# Side-chain swaps in a minibinder against a Poaceae yippee-like protein

The target was Protein yippee-like from Poaceae.

Target sequence: MGRLLLVSLPATGAIIYRCKHCDTHLAYDTDIIARTFRCKNGKAYLFNRIVNVNVGSKDDRMMTTGLHTVCDIFCVACGAILGWKYLVAFDKSQRYKEGKFILDRSTALAARGDAAHAHAHADHAHHHHHHARVTSSADDDDPSDDEDDQHM

Starting minibinder sequence: EFTDRELRRLIRAFIRRNPRLARPLRRVFRRARRRGDRFIDRFARFIRRLYRIIERGVNNDAFYFRVD

Computed backbone of the complex, before any changes:
């Protein structure tokens, strides 16, 4: 791998979200599924598709909505953490998230395609905090007796 | 620092009020027992916080426990 290959999102008149640190294209606003999600430091949007991200290791997270397997996503150009991708949602009501992406709005700038970098100053004033976590590890399957799989 | 017994009590009490979470909580608890006392303590602290968050009706994925 001698060079970084980036996907360029064509200018369609839609808003393009770009990485706050390096201006790499991430997603169209027309791919937003839900705007009601939150990250630690504010708003997060659920996207159908995000480009130019690396997917991290699998991580099982017990969330308020139940158990999920996710991978953090990182900007391929600068390595900034941007959010996560849902791989598995164990609660049936949450399965609409599978294969979809959370983008932390504090890590991205939004603008129409031909002027995206020029409109960043309205959105860039964010502050964020972290809470402690344990590093992920591979865990064996629980051969659990939960074959019933009809939970609500 | 919470013990395995105390964590089991917390989980049982929590599941009684939130039965839809029984399967995922038991799955994480089994992993916690294999990981040792520090993991047990972290998970117990999360359960106590999760209880308050759900009881207030705030439901978001920013509050989570990382399962090793």
């Amino acid at each position: 791998m001698g060079r970084l290959l980036l996907v360029s999102l064509p200018a369609t008149g839609a808003i393009i979200y770009r990485c706050k640190h390096c201006d790499t294209h991430l997603a169209y606003d027309t791919d937003i599924i839900a705007r009601t999600f939150r990250c630690k430091n504010g708003k997060a949007y659920l996207f159908n598709r995000i480009v130019n991200v690396n997917v991290g290791s699998k991580d099982d997270r017990m969330m308020t909505t139940g158990l999920h397997t996710v991978c953090d996503i990182f900007c391929v150009a600068c390595g900034a953490i941007l959010g996560w991708k849902y791989l598995v949602a164990f609660d049936k009501s949450q399965r609409y998230k599978e294969g979809k992406f959370i983008l932390d709005r504090s890590t991205a700038l939004a603008a129409r395609g031909d002027a995206a970098h020029a409109h960043a100053h309205a959105d860039h004033a964010h502050h964020h905090h972290h809470h402690a976590r344990v590093t992920s590890s591979a865990d064996d399957d629980d051969p659990s007796d939960d074959e019933d799989d009809q939970h609500m | 620092e919470f013990t395995d017994r105390e964590l089991r009590r917390l989980i049982r009490a929590f599941i009684r009020r939130n039965p839809r979470l029984a399967r995922p909580l038991r799955r994480v608890f089994r992993r916690a027992r294999r990981r040792g006392d520090r993991f047990i303590d972290r998970f117990a602290r999360f359960i106590r916080r999760l209880y308050r968050i759900i009881e207030r009706g705030v439901n978001n994925d920013a509050f989570y426990f990382r399962v090793d």

Binding was never measured, and all structures and outcomes described here were computed predictions.

## Round 1: Tyr64Glu

Tyr64Glu, in the binder's strand, was predicted to destabilize the complex relative to the starting design. The tyrosine had rested against target Arg61 and Met63, whereas the glutamate variant could not be placed reliably. A possible charge pairing with Arg61 apparently did not make up for the aromatic ring.

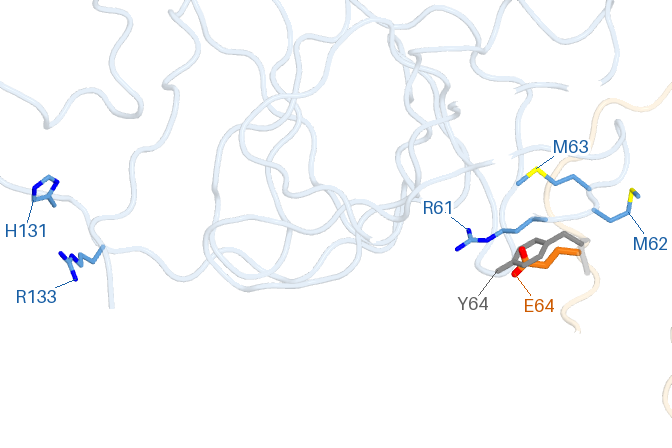
Tyr64Glu, with the old side chain in gray, the new one in orange and target residues including Arg61, Met62 and Met63 in blue. Each close-up shows one of several predicted models, with close polar atoms joined by dashes; the text goes by what most predictions agree on, which may be fewer bonds.

## Round 2: Asn59Leu

The loop swap Asn59Leu gave a poorer predicted binder. Asparagine had hydrogen-bonded to target Thr64, and with leucine the binding geometry became uncertain. This loop position may suit a polar side chain better than a hydrocarbon.

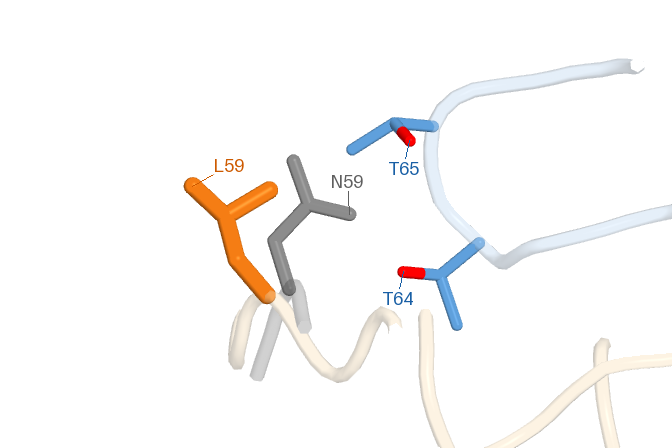
Asn59Leu overlaid on the earlier pose, beside target Thr64 and Thr65.

## Round 3: Asp61Leu

The predicted effect of Asp61Leu, in the same loop, was negative. The aspartate had touched target Met63, hydrogen-bonded to Thr65 and Tyr86, and formed a salt bridge with Lys97. Leucine cannot make those polar interactions, which probably explains why no dependable arrangement emerged.

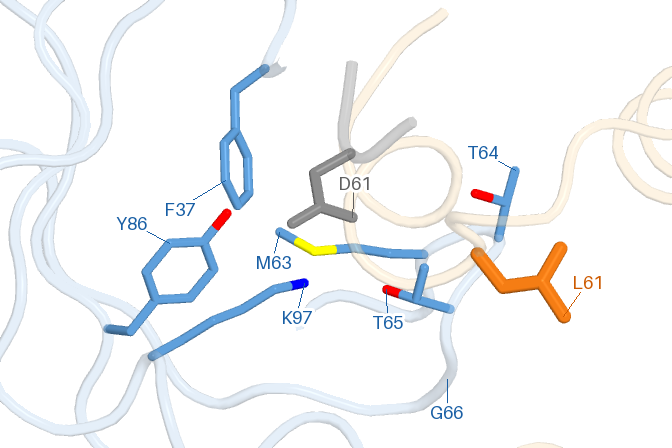
Asp61Leu overlaid on the earlier pose, with target Met63, Thr65, Tyr86 and Lys97.

## Round 4: Asp68Asn

Asp68Asn, at the binder's C terminus, was predicted to stabilize the complex greatly, and this variant became the best design so far. Aspartate had made no lasting contact, but asparagine lay against target Asp59 and hydrogen-bonded to the backbone of target Asp60. The binder shifted, and its Arg31 lost a salt bridge to that same Asp60. The neutral amide plausibly relieved repulsion from this acidic stretch while supplying a hydrogen-bond donor.

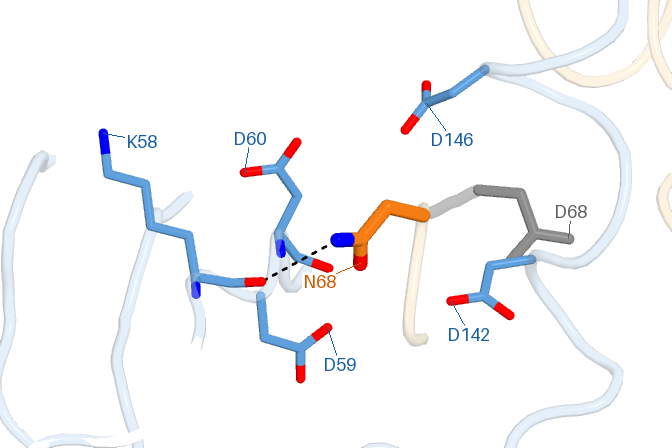
Asp68Asn near target Lys58, Asp59 and Asp60, with the old binder superposed on the new pose.

## Round 5: Val67Asn

Val67Asn, just beyond the binder's strand, produced a much poorer predicted binder. Valine had shared a backbone hydrogen bond with target Asp60 and packed against Asp60 and Arg61. The variant had no well-defined placement. A β-branched side chain favors an extended backbone, so valine may have kept this segment aligned with the target strand.

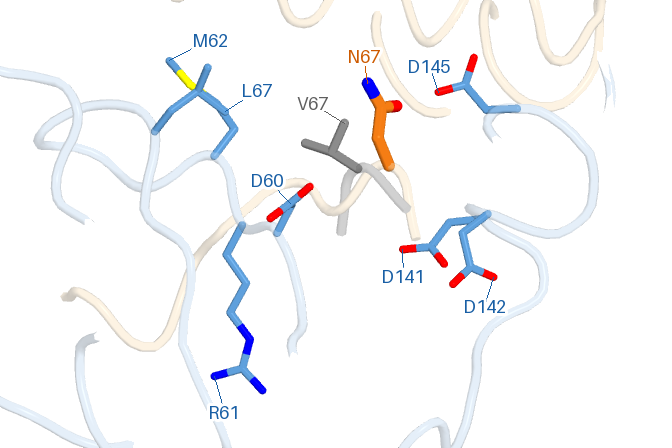
Val67Asn overlaid on the earlier pose, with target Asp60, Arg61, Met62 and Leu67.

## Round 6: Asn68Lys

Asn68Lys had a negative predicted effect, so asparagine stayed. Lysine only grazed target Asp59 and Asp60, giving up the amide's packing and its hydrogen bond to the backbone. The fit of a short amide seemed to matter more here than charge complementarity.

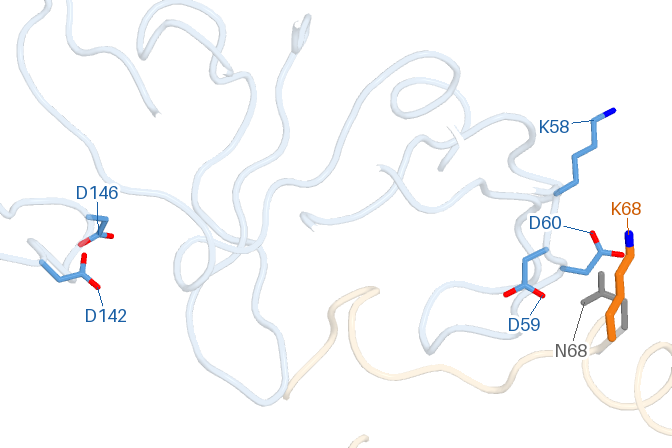
Asn68Lys beside target Lys58, Asp59 and Asp60.

## Round 7: Ile54Leu

Ile54Leu, in the binder's third helix, left predicted binding essentially unchanged and was not kept. Isoleucine had only brushed target Thr64, while leucine packed against it in a shifted pose. These equally sized hydrophobic residues appeared interchangeable despite the closer contact.

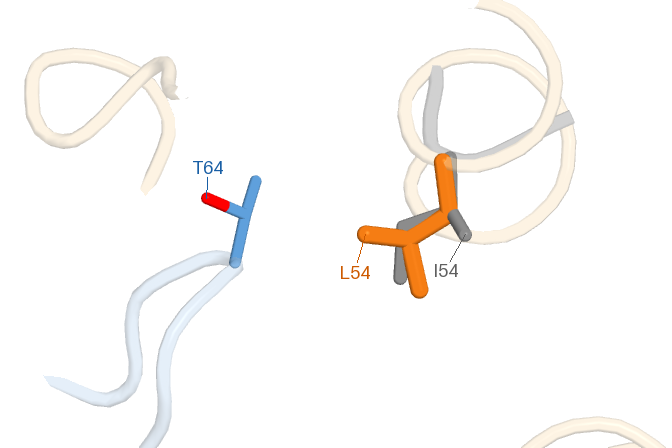
Ile54Leu near target Thr64, with the old binder superposed on the new pose.

## Round 8: Leu25Gly

Leu25Gly, in the binder's second helix, was predicted to destabilize the complex severely. Leucine had leaned on target Met62, and without it the binder found no convincing position. Glycine probably both removed hydrophobic cover from the methionine and loosened the helix.

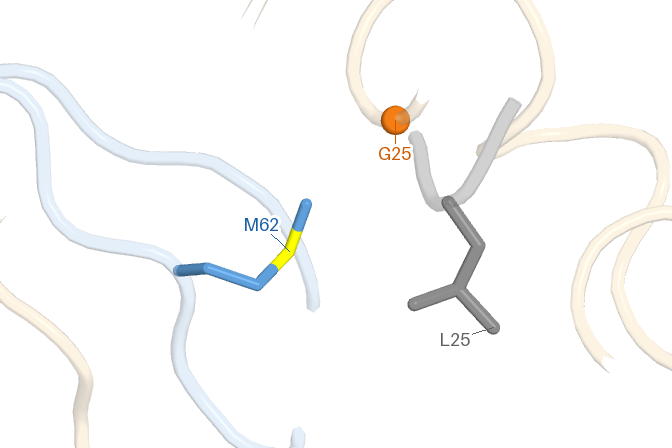
Leu25Gly beside target Met62.

## Round 9: Arg42Lys

The predicted effect of Arg42Lys, in the third helix, was strongly negative. Neither side chain engaged the target consistently, although the pose moved and binder Leu21 gained contact with target Met62. The contacts did not explain so large a penalty for a swap that preserved charge.

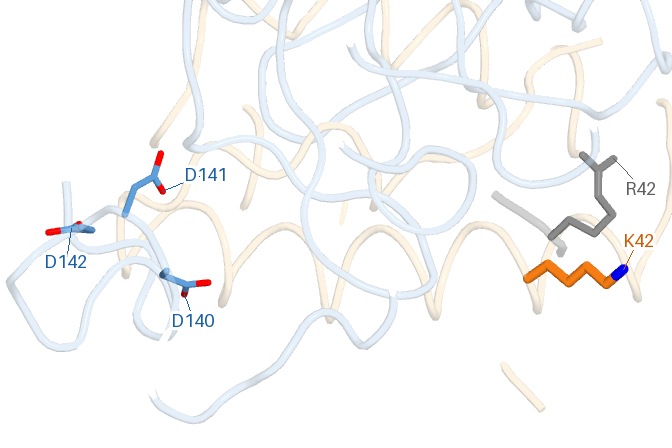
Arg42Lys with target Asp140, Asp141 and Asp142.

## Round 10: Asn59Asp

Asn59Asp yielded a better predicted binder and was carried forward with Asp68Asn. The hydrogen bond from this position to target Thr64 gave way to packing against target Thr65, so that bond was evidently dispensable. Together with the leucine result, this suggested a preference for a small polar residue, though the contacts left the advantage of the charge unclear.

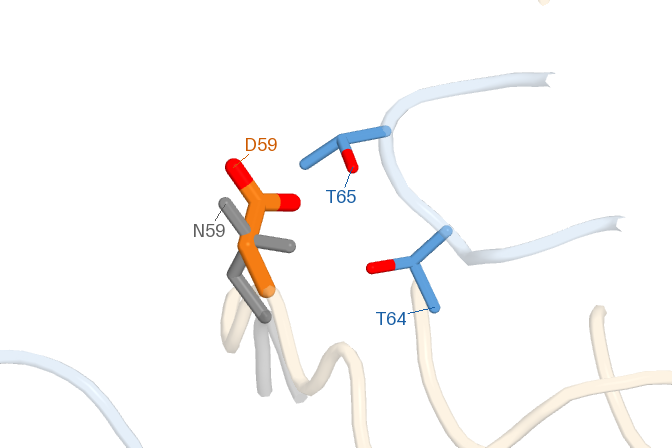
Asn59Asp near target Thr64 and Thr65, with the old binder superposed on the new pose.

## Round 11: Val67His

Val67His was predicted to destabilize the complex markedly. Valine's backbone pairing with target Asp60 and its packing against Asp60 and Arg61 were replaced by an uncertain arrangement. Like asparagine, histidine is more polar and lacks β-branching, consistent with a need for valine's compact, nonpolar shape.

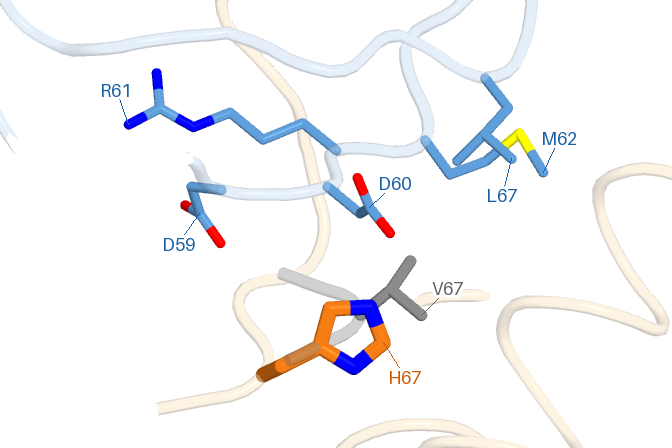
Val67His among target Asp59, Asp60, Arg61, Met62 and Leu67.

## Round 12: Tyr64Pro

Tyr64Pro gave a far poorer predicted binder. The ring that had lain across target Arg61 and Met63 was gone, and no trustworthy pose remained. Proline also restricts the backbone and lacks an amide hydrogen, so it may have distorted the strand where binder Phe65 paired with target Met62.

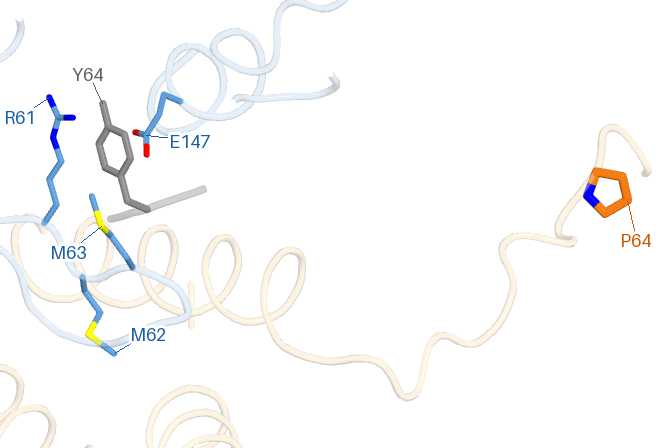
Tyr64Pro overlaid on the earlier pose, with target Arg61, Met62 and Met63.

## Round 13: Pro24Ser

Pro24Ser, in the second helix, had a positive predicted effect and joined Asn59Asp+Asp68Asn in the best design so far. Proline had contacted target Met62. Serine kept that contact, reached target Gly66 and Leu67, and hydrogen-bonded to the Leu67 backbone. Binder Leu21, Arg27 and Val28 also gained packing against target Thr65, Leu67 and Met62, respectively. Exchanging the rigid ring for a small hydroxyl-bearing side chain may have let the helix settle more closely onto the target.

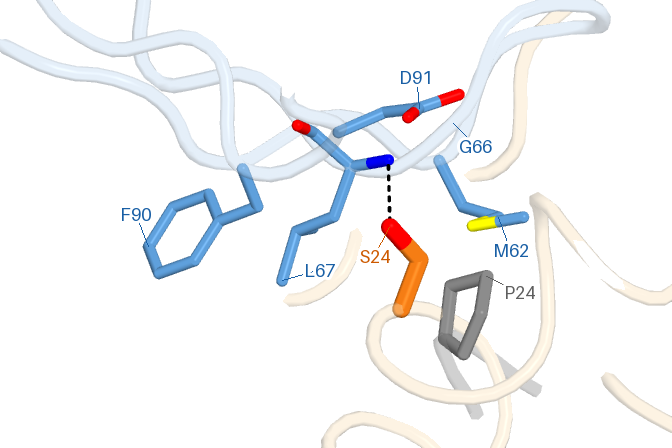
Pro24Ser with target Met62, Gly66, Leu67, Phe90 and Asp91.

## Round 14: Tyr64Val

Tyr64Val was predicted to destabilize the complex greatly. Valine still touched target Arg61 and Met63, but the surrounding contacts changed. Binder Asp59 left target Thr65, while binder Asn60 and Phe63 lost their hold on target Thr64. Instead, binder Asn60 and Ala62 engaged target Arg38, and binder Arg66 met target Arg61. The larger aromatic side chain may therefore have helped seat the neighboring loop.

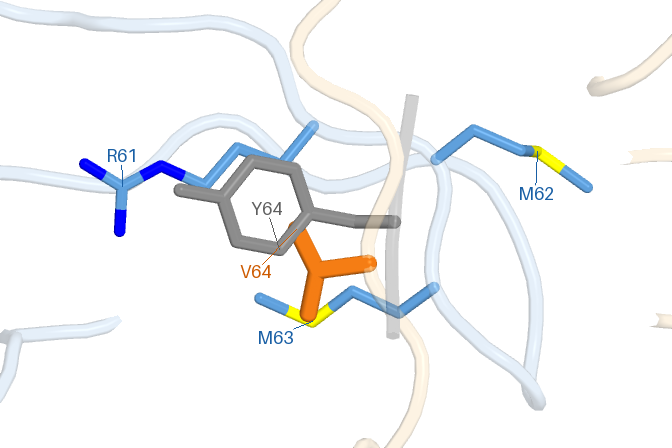
Tyr64Val beside target Arg61, Met62 and Met63.

## Round 15: Ile54Ala

Ile54Ala resulted in a poorer predicted binder. Isoleucine's marginal contact with target Thr64 disappeared. Because leucine had been tolerated without any benefit from closer contact, hydrophobic bulk here may have served mainly to support the binder's own fold.

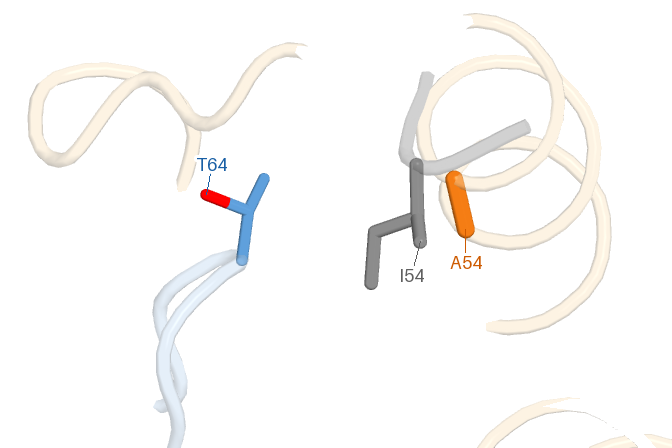
Ile54Ala with target Thr64.

## Round 16: Ala62Gly

The predicted effect of the loop swap Ala62Gly was neutral, and alanine was retained. Packing against target Cys39 was exchanged for a backbone hydrogen bond with target Arg38, and binder Asp61 gained contact with target Phe37. The lost methyl group and added flexibility may have offset those gains.

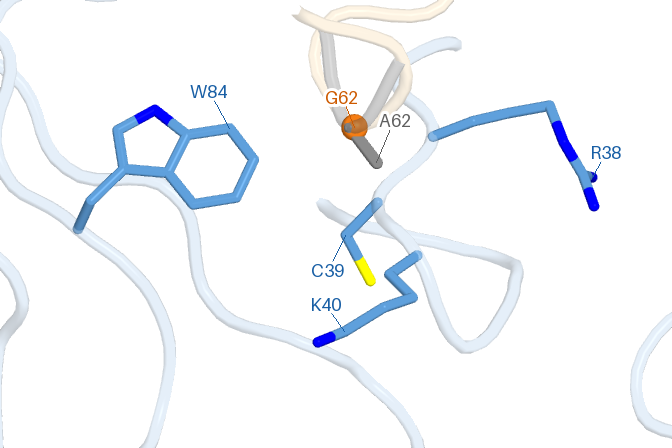
Ala62Gly near target Arg38, Cys39, Lys40 and Trp84.

## Round 17: Val58Ile

Val58Ile, earlier in that loop, gave a comparable predicted binder and was not adopted. Valine had skimmed target Thr64, whereas isoleucine rested against target Arg38. Contact with a flexible arginine apparently added little.

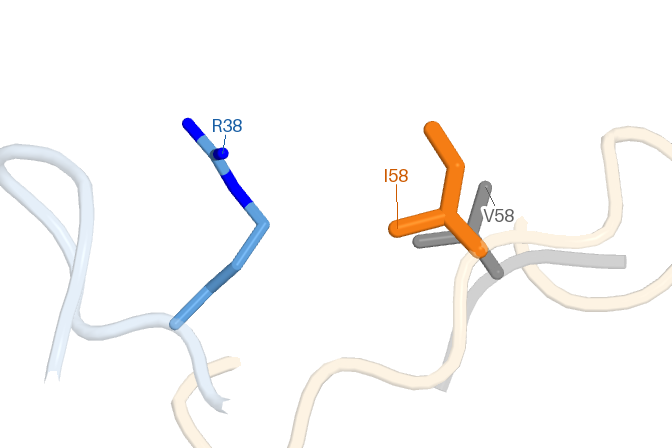
Val58Ile beside target Arg38.

## Round 18: Asp61Phe

Asp61Phe had a strongly negative predicted effect. Phenylalanine could not reproduce the hydrogen bonds to target Thr65 and Tyr86 or the salt bridge to Lys97, and the binder's position became unreliable. As with leucine, a bulky hydrophobic group seemed ill-suited to this polar site.

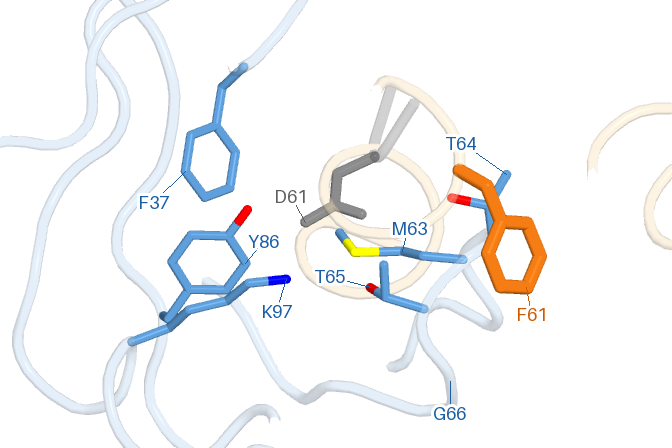
Asp61Phe overlaid on the earlier pose, with target Phe37, Met63, Thr65, Tyr86 and Lys97.

## Pro24Ser+Asn59Asp+Asp68Asn

The best design overall carried Pro24Ser+Asn59Asp+Asp68Asn. It was a far better predicted binder than the starting design, and its interface was modelled with confidence. The salt bridge between binder Arg31 and target Asp60, lost in round 4, was present again.

Final sequence: EFTDRELRRLIRAFIRRNPRLARSLRRVFRRARRRGDRFIDRFARFIRRLYRIIERGVDNDAFYFRVN

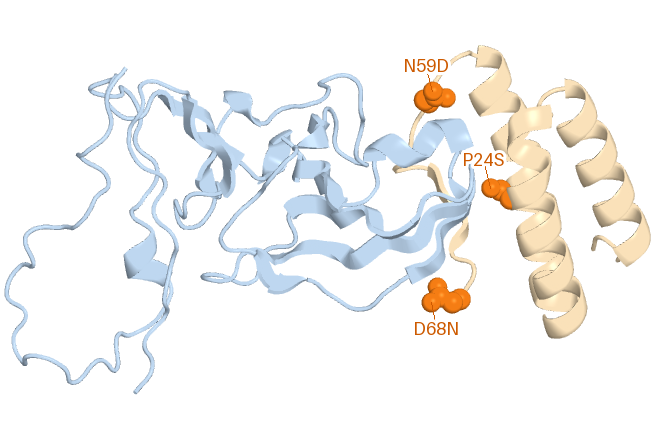
The whole final complex, with the target in pale blue, the binder in pale orange and the Pro24Ser+Asn59Asp+Asp68Asn side chains as orange spheres.

## What the predictions favored

The predictions favored an extended binder segment running along target residues Asp59 to Met63, with backbone pairing through binder Phe65 and Val67. Its preferred side chains were an aromatic tyrosine at 64, a compact valine at 67 and a neutral amide at 68. In the preceding loop, binder Asp61 supplied a carboxylate for target Thr65, Tyr86 and Lys97, and aspartate was the best residue tried at binder position 59.

Target Met62 was covered by binder Leu25, Val28 and Phe46, although only Leu25 among these was tested. Nearby, a small polar serine at binder position 24 reached the backbone of target Leu67. Binder position 54 favored isoleucine or leucine over alanine, and positions 58 and 62 tolerated the conservative swaps tried.

In the binder, the predictions argued against hydrophobic replacements at 59 or 61, loss of the aromatic ring at 64, polar replacements at 67, either charge at 68, and glycine at 25. They also disfavored lysine in place of Arg42, even though that residue had no consistent partner on the target.